# An antibody Fv against a BrnT family toxin

An aspartate at the end of a helix, with a phenylalanine beside it, marks the middle of this site on a BrnT family toxin from an Acidobacteriota bacterium. To one side lies a hydrophobic surface of strands, and to the other a basic stretch near the C terminus. All structures and binding effects described here were predicted by computation, and none was measured in a laboratory.

Target sequence, possibly one domain of the protein: MFRWDESKREKVIAEHGVDFAGIEDVFDDPFGVYYDDFNHSGEEMRYAVIGKTARYGLVILIFSAQGEEIRFITARRAEKWMVKKYERQRKRY

Starting Fv: VH: DVQLQESGPGLVKPSQSLSLTCSVTGYSITGFDRWNWIRQFPGNKLEWMGYIFFAGYTRYNPSLKNRVSITRDTSKNQFFLKLNSVTAEDTARYYCTRTYNQVVYWGQGTLVTVSA VL: DIVMTQSQKFMSTSVGDRVSITCKASQNIGEYVAWYQQKPGQSPKLLIYSASIRNTGVPDRFTGSGSGTDFTLTINNMKSEDLADYFCQQTLGGLSTFGAGTKLELK

Predicted starting complex, target first:
């Protein structure tokens, strides 16, 4: 189950041009690259995924998980170094 | 050294539910791998049934969506298949598998026969 | 649903031959194809993923090729231990489907 703060969703659209509601399919990318403790805050476990979306191409999504709920924290289109990392993992070399 | 082992009843009566367990050792099921159920019918046809993923996110084969559910118990490092309203056409060898970066690791498979 | 078609159910071959097994997807799936080998009494074994990348430990006589809708698994210098069933699988997105399989037999 996916959720987010609506005011944060609006902020991310304004600042990054990415809508949380348009990127849930990032979790269906078999080549998604995942990280634990991305930009660790010390108060909650955060994760990151670099993965493909139909609407925006390759994105990075920062999220947290509580039980069976995934909360979106922020998202943006992937930068060049993220694209390189995604491609390197996809080729498994 | 990741190992997957299927277990459960080998014989199920029509109209009942089929329930199987996959016990995973050597690796935690709480990460970002996909944990699948795949079955193989008499005649060797393979069918992907679905997977469970991070935070309990699931995807199911649309042809089975009304009958199949996949769950997990992270404290036991196990995940489960439930298939409702079985018929003889559900007789198959059932495999649990792990998908990590396109590499797939298979269990040994367990035969389930649906018969009166 | 993406249908994966293996048009040859059986193929007769000889040791030393070059064998090509084909698989056709019902729509463009890029390079999201895997190939499996299965011997009697065993679980399927991953040979090739991403259409052309050999899995660890797979002999180099196995090669995969193709993109889009048409895919081929080629065995160069066929050996008796290569007698098995071979399956293609589409791996695009979160949903997956398999071809019906091709059984290799000795002449």
């Amino acid at each position: 189950m996916f959720r987010w703060d609506e005011s944060k969703r609006e902020k991310v659209i304004a600042e990054h041009g990415v809508d949380f509601a348009g990127i849930e399919d990032v979790f269906d990318d078999p080549f998604g690259v995942y990280y634990d403790d991305f930009n660790h805050s010390g108060e909650e476990m955060r994760y990151a995924v670099i993965g493909k979306t139909a609407r925006y191409g390759l994105v990075i999504l920062i999220f947290s998980a509580q039980g069976e709920e995934i909360r979106f924290i922020t998202a943006r289109r992937a930068e060049k170094w993220m694209v390189k990392k995604y491609e390197r993992q996809r080729k498994r070399y | 050294d990741v190992q997957l082992q299927e277990s459960g009843p080998g014989l199920v009566k029509p109209s009942q539910s089929l329930s199987l367990t996959c016990s995973v050792t050597g690796y935690s099921i709480t990460g970002f791998d996909r944990w699948n159920w795949i079955r193989q019918f008499p005649g060797n046809k393979l069918e992907w049934m679905g997977y469970i993923f991070f935070a309990g996110y699931t995807r199911y084969n649309p042809s089975l969506k009304n009958r199949v559910s996949i769950t997990r118990d992270t404290s036991k490092n196990q995940f489960f298949l439930k298939l409702n309203s079985v018929t003889a056409e559900d007789t198959a060898r059932y495999y649990c598998t792990r998908t990590y970066n396109q590499v797939v690791y298979w269990g040994q498979g367990t035969l389930v026969t649906v018969s009166a | 649903d993406i249908v994966m078609t293996q048009s040859q159910k059986f193929m007769s071959t000889s040791v030393g031959d070059r064998v090509s097994i084909t698989c056709k997807a019902s729509q463009n799936i890029g390079e999201y194809v895997a190939w499996y080998q299965q011997k009697p009494g065993q679980s399927p074994k991953l040979l090739i993923y991403s259409a052309s990348i050999r899995n660890t430990g797979v002999p180099d006589r196995f090669t995969g090729s193709g993109s889009g809708t048409d895919f081929t698994l080629t065995i160069n210098n066929m050996k008796s231990e290569d007698l098995a069933d071979y399956f293609c699988q589409q791996t695009l997105g979160g949903l997956s489907t398999f071809g019906a399989g091709t059984k290799l037999e000795l002449k």

Numbering is sequential along each chain. Binder residues are marked VH or VL, and unmarked residues belong to the target.

In the starting model, VH R34, VH Y57 and VH R59 made polar contacts with the central F27 and D28. VH F32, VH F53 and VH F54 covered the strand surface, while CDR-H3 and the light chain met F31 and the Q89–R92 stretch. Each step tested a mutation against the working design, meaning the best design up to that point.

## CDR-L1 and CDR-H1

In step 1, VL Y32→F scored far below the starting design. The CDR-L1 tyrosine had packed against target F31, and with phenylalanine the complex could not be modelled reliably. Because only the hydroxyl was removed, that group may have helped orient the ring or suited a partly polar environment, although the starting contacts did not show such a role. The tyrosine was kept.

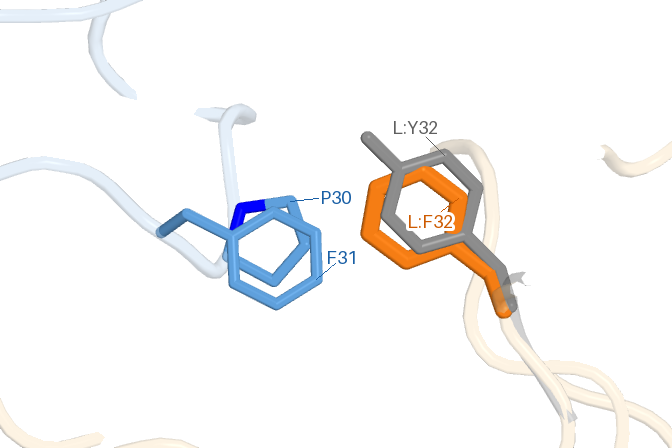
VL Y32→F, overlaid on the earlier design's pose near target P30 and F31, with the old side chain in gray, the new one in orange and target residues in blue. Throughout, dashed lines are the polar contacts of just the one model drawn; the text counts only contacts that most of the models share.

Step 2, VH G31→F, made predicted binding much weaker. This CDR-H1 glycine had no consistent contact with the target, yet its replacement left the whole pose uncertain. Glycine allows backbone conformations that other residues disfavor, so it may have shaped the loop that presents VH F32. The ring may also simply have lacked room. The mutation was dropped.

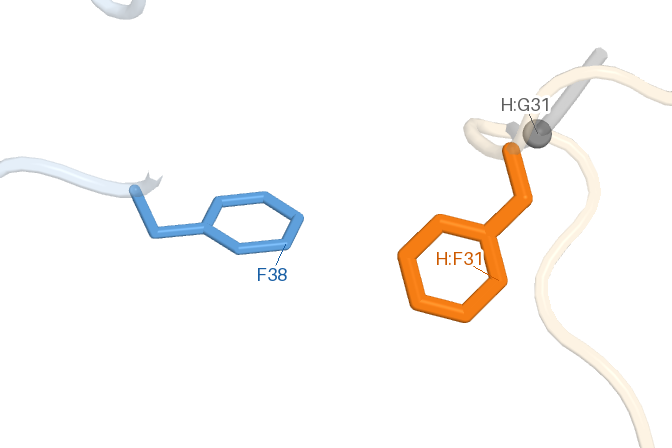
VH G31→F, shown with target F38.

## CDR-L3 and the heavy-chain loops

VL G93→K, in step 3, was predicted to be harmless but no improvement. The CDR-L3 glycine had grazed target D28 and P30. Lysine only brushed P30 and formed no salt bridge with the nearby aspartate. Elsewhere, VL Y49 and VL I53 gained packing on target Y93, with no net benefit. The working design stayed the same.

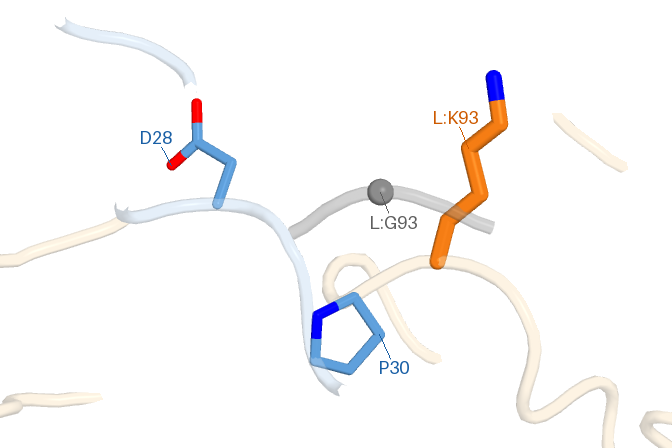
VL G93→K beside target D28 and P30.

With VH Y57→T in step 4, the modelled interface deteriorated sharply. This CDR-H2 tyrosine had packed on target F2 and F27 while hydrogen-bonding to D28, and the threonine variant had no dependable pose. Threonine retains a hydroxyl but is probably too short to reach the same partner, and it has no ring to lay against the phenylalanines. It was not adopted.

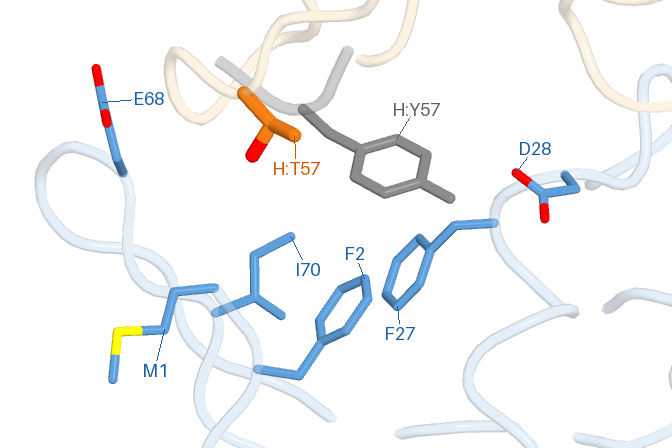
VH Y57→T among target residues including F2, F27 and D28.

Step 5 introduced VH N101→W, which scored about level with the working design. The CDR-H3 asparagine had hydrogen-bonded to target Q89 and packed on R92. Tryptophan packed on target Y93 instead, and VL Y49 lost its packing on R92. The new aromatic contact may have roughly offset those losses, and the asparagine was retained.

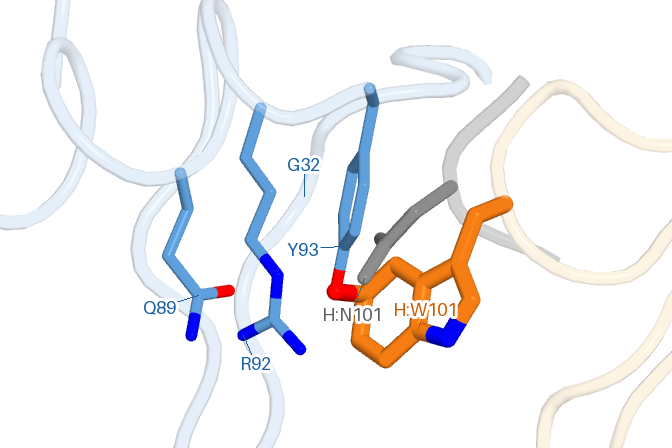
VH N101→W near target Q89, R92 and Y93.

The step 6 variant, VL G93→E, was expected to be a weaker binder. The glycine's light contact with target D28 and P30 disappeared, and glutamate found no stable partner. VH Q102 lost its hydrogen bond to the R90 backbone and gained packing on P30, while VL Y32 gained a hydrogen bond to R90 and VL Y49 packed on target Y93. Since lysine had been tolerated here, the likelier problem was a negative charge near target D28 and D29, rather than the loss of glycine. The mutation was discarded.

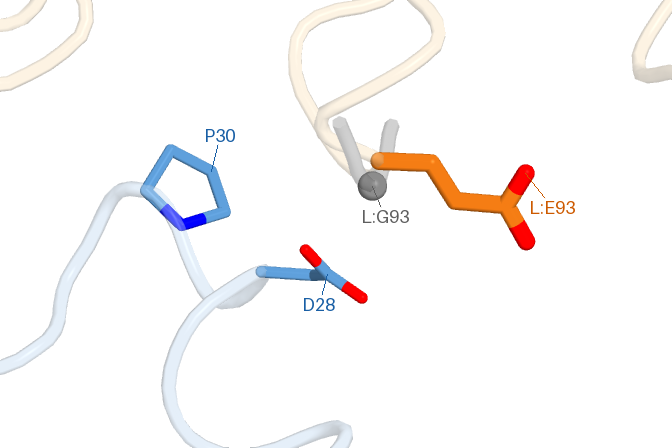
VL G93→E beside target D28 and P30.

## CDR-H2

In step 7, VH Y51→W made predicted binding stronger. Both the old and the new ring only skimmed target F27 and D28, and the one gain was elsewhere, where VH A55 packed on E68. The larger indole may have supported the CDR-H2 loop better, but the contacts did not establish a cause. VH W51 entered the working design.

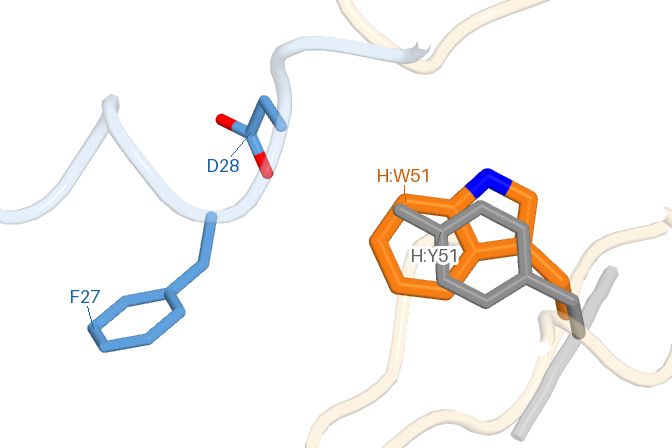
VH Y51→W next to target F27 and D28.

VH G56→F, in step 8, scored below this new working design. The glycine had no regular target contact, whereas phenylalanine packed on M1, F2, E68, E69 and I70. VH F32 also gained packing on A65, and VH R34 a hydrogen bond to the D28 backbone. However, VH F54 left Y47 and F63 for I70, which VH A55 no longer contacted. The added ring seems to have displaced the loop from a better fit on the strands, so that new contacts came at the expense of more useful ones. Glycine was kept.

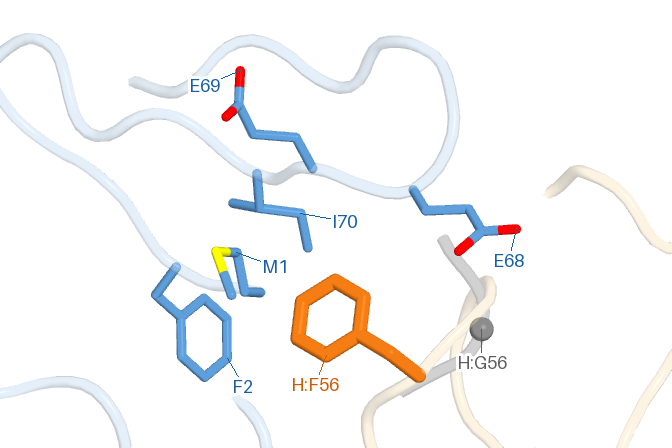
VH G56→F with target M1, F2, E68, E69 and I70.

## CDR-L3 and CDR-H3

With VL T91→V in step 9, the modelled interface improved. This CDR-L3 position made only marginal contact with target P30 before and after, so the contacts offered no explanation. Valine has nearly the shape of threonine, with a methyl in place of the hydroxyl, and may have better suited the nonpolar surroundings of target P30 and F31. It was carried forward alongside VH W51.

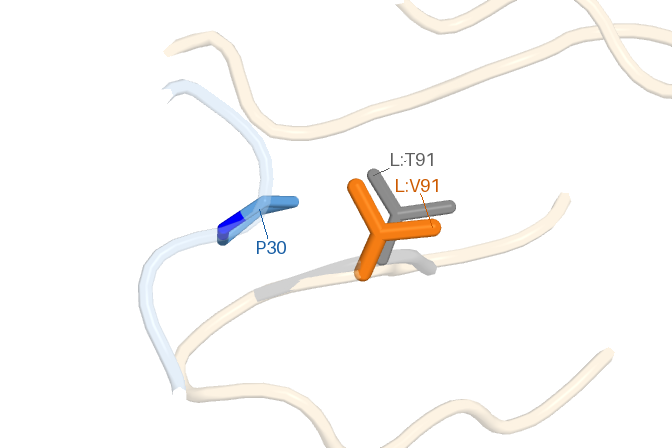
VL T91→V near target P30.

Step 10, VH V103→Y, was predicted to be helpful. The CDR-H3 valine had scarcely reached target R92, but tyrosine packed against it, as aromatic rings often do with arginine. VL Y49 lost a hydrogen bond to R92. At the center of the site, VH R34 gained a hydrogen bond to the D29 backbone, and VH W51 and VH Y57 gained packing on D28. The benefit may therefore have combined a direct contact with closer seating of the heavy chain. VH Y103 joined the working design.

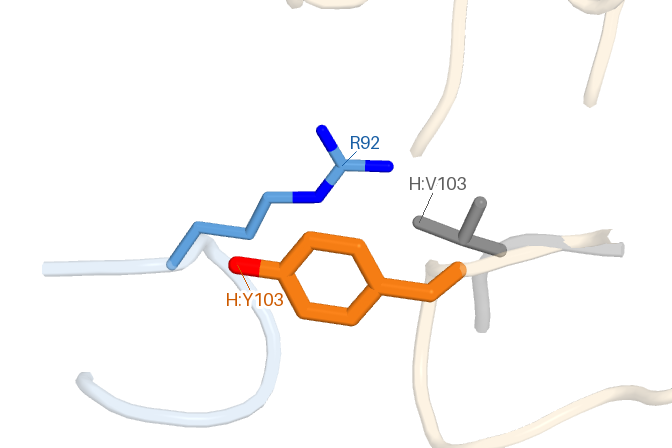
VH V103→Y with target R92.

## Around target F27 to P30

The VH R34→L variant of step 11 was expected to be a much weaker binder. This CDR-H1 arginine had hydrogen-bonded to the backbone of target F27 and D29, and with leucine no well-defined pose emerged. Backbone carbonyls at the end of a helix are good acceptors for a guanidinium group. Leucine is shorter and has no side-chain donor, so it probably left them unsatisfied. The arginine stayed.

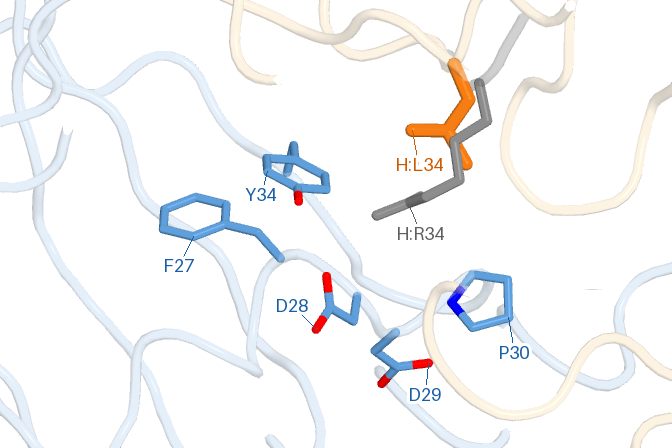
VH R34→L with target F27, D28, D29, P30 and Y34.

In step 12, VL G94→I scored far below the working design. The CDR-L3 glycine had lightly touched target D28 and P30. Isoleucine packed on D28, and VL Y32 gained a hydrogen bond to R90. However, VH W51 and VH R59 lost their packing on D28, and VH R34 lost its bond to the D29 backbone. A branched hydrophobic group apparently crowded an aspartate that was better served by the heavy chain. The mutation was rejected.

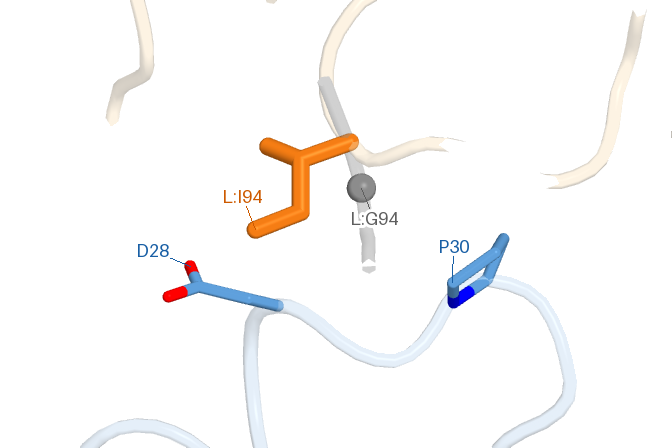
VL G94→I beside target D28 and P30.

## The flanks of the site

VL I53→V, in step 13, weakened predicted binding. Like the isoleucine, valine at this CDR-L2 position packed on target K91. VL Y32 gained packing on P30, and VL Y49 and VL S50 gained hydrogen bonds to R92 and the R90 backbone, respectively. Meanwhile VH W51, VH Y57 and VH R59 lost packing on D28. The shorter side chain may have let the Fv tilt toward the basic stretch and away from the center. Isoleucine was retained.

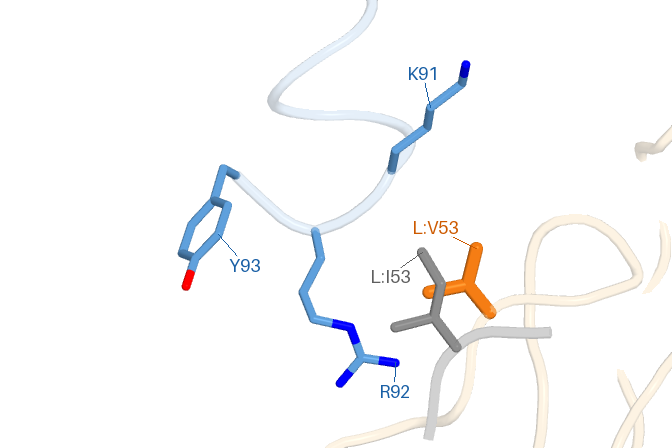
VL I53→V near target K91, R92 and Y93.

Step 14, VL I53→T, was predicted to be harmful as well. Threonine made only slight contact with target K91, where isoleucine had packed. The light-chain gains at P30 and the R90 backbone recurred, and VH N101 gained a hydrogen bond to Q89. VH W51 and VH Y57 again lost packing on D28, and VH Q102 lost a backbone hydrogen bond to R92. Since nonpolar valine had also scored lower, reduced length was a likelier shared cause than polarity. The working design was unchanged.

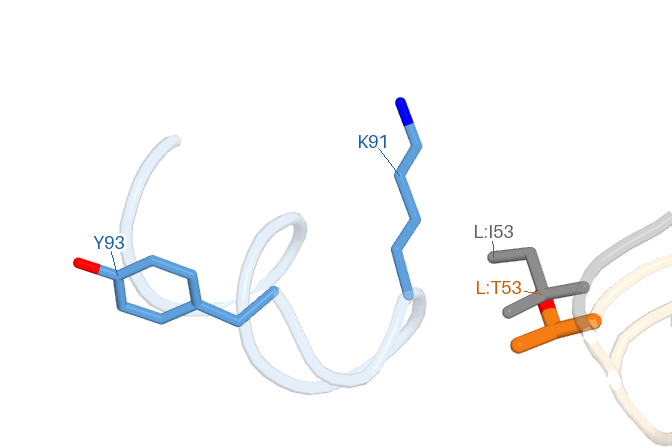
VL I53→T near target K91 and Y93.

With VH F32→L in step 15, the modelled interface deteriorated severely. The CDR-H1 phenylalanine had packed on target Y34, Y47 and F63, and the leucine variant could not be placed with confidence. Hydrophobicity alone appeared insufficient, perhaps because this aromatic cluster needed the breadth and flatness of a ring. The mutation was not kept.

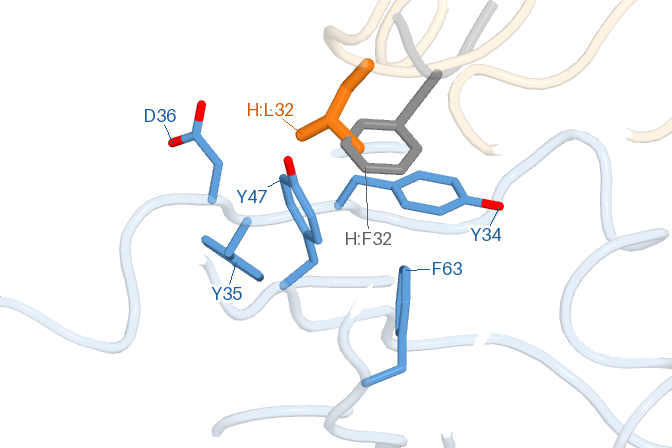
VH F32→L with target residues including Y34, Y47 and F63.

## The interface as a whole

The best design carried VH Y51→W + VH V103→Y + VL T91→V. It scored far above the starting Fv, and its interface was predicted with confidence.

Final Fv: VH: DVQLQESGPGLVKPSQSLSLTCSVTGYSITGFDRWNWIRQFPGNKLEWMGWIFFAGYTRYNPSLKNRVSITRDTSKNQFFLKLNSVTAEDTARYYCTRTYNQYVYWGQGTLVTVSA VL: DIVMTQSQKFMSTSVGDRVSITCKASQNIGEYVAWYQQKPGQSPKLLIYSASIRNTGVPDRFTGSGSGTDFTLTINNMKSEDLADYFCQQVLGGLSTFGAGTKLELK

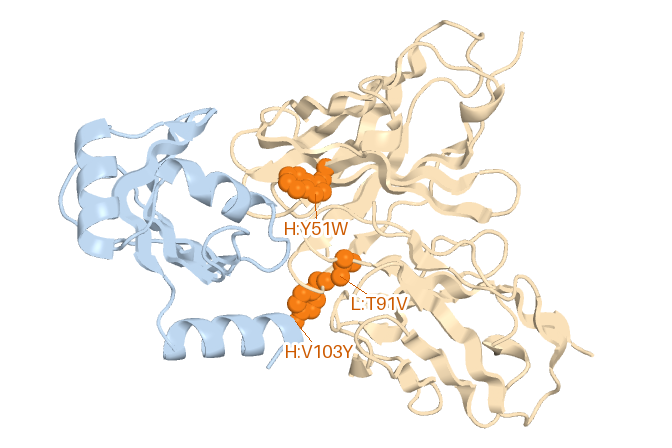
The whole final complex, with the target in pale blue, the binder in pale orange and the side chains that differ from the start as orange spheres.

At the center, the predictions favored hydrogen-bond donors and aromatic rings around target F27–D29. That meant arginine at VH 34 for the backbone, tyrosine at VH 57 for F2, F27 and D28, and tryptophan at VH 51 alongside D28. VH R59 supplied a salt bridge to D28, though it was never varied. On the strands, the models favored phenylalanine at VH 32 against target Y34, Y47 and F63, supported by the unvaried VH F53 and VH F54.

Target F31 was best served by tyrosine at VL 32 and valine at VL 91, both of which packed on it in the final model. The basic stretch suited side chains that could lie along its own, with tyrosine at VH 103 on R92 and isoleucine at VL 53 on K91. VH 101 accepted either asparagine or tryptophan.

The predictions argued against bulky replacements for the glycines at VH 31, VH 56 and VL 94, against an acidic residue at VL 93, and against trimming the side chains at VH 32, VH 34, VH 57, VL 32 or VL 53. They did not favor added contacts that came at the cost of the heavy chain's fit around D28 or on the aromatic strand surface.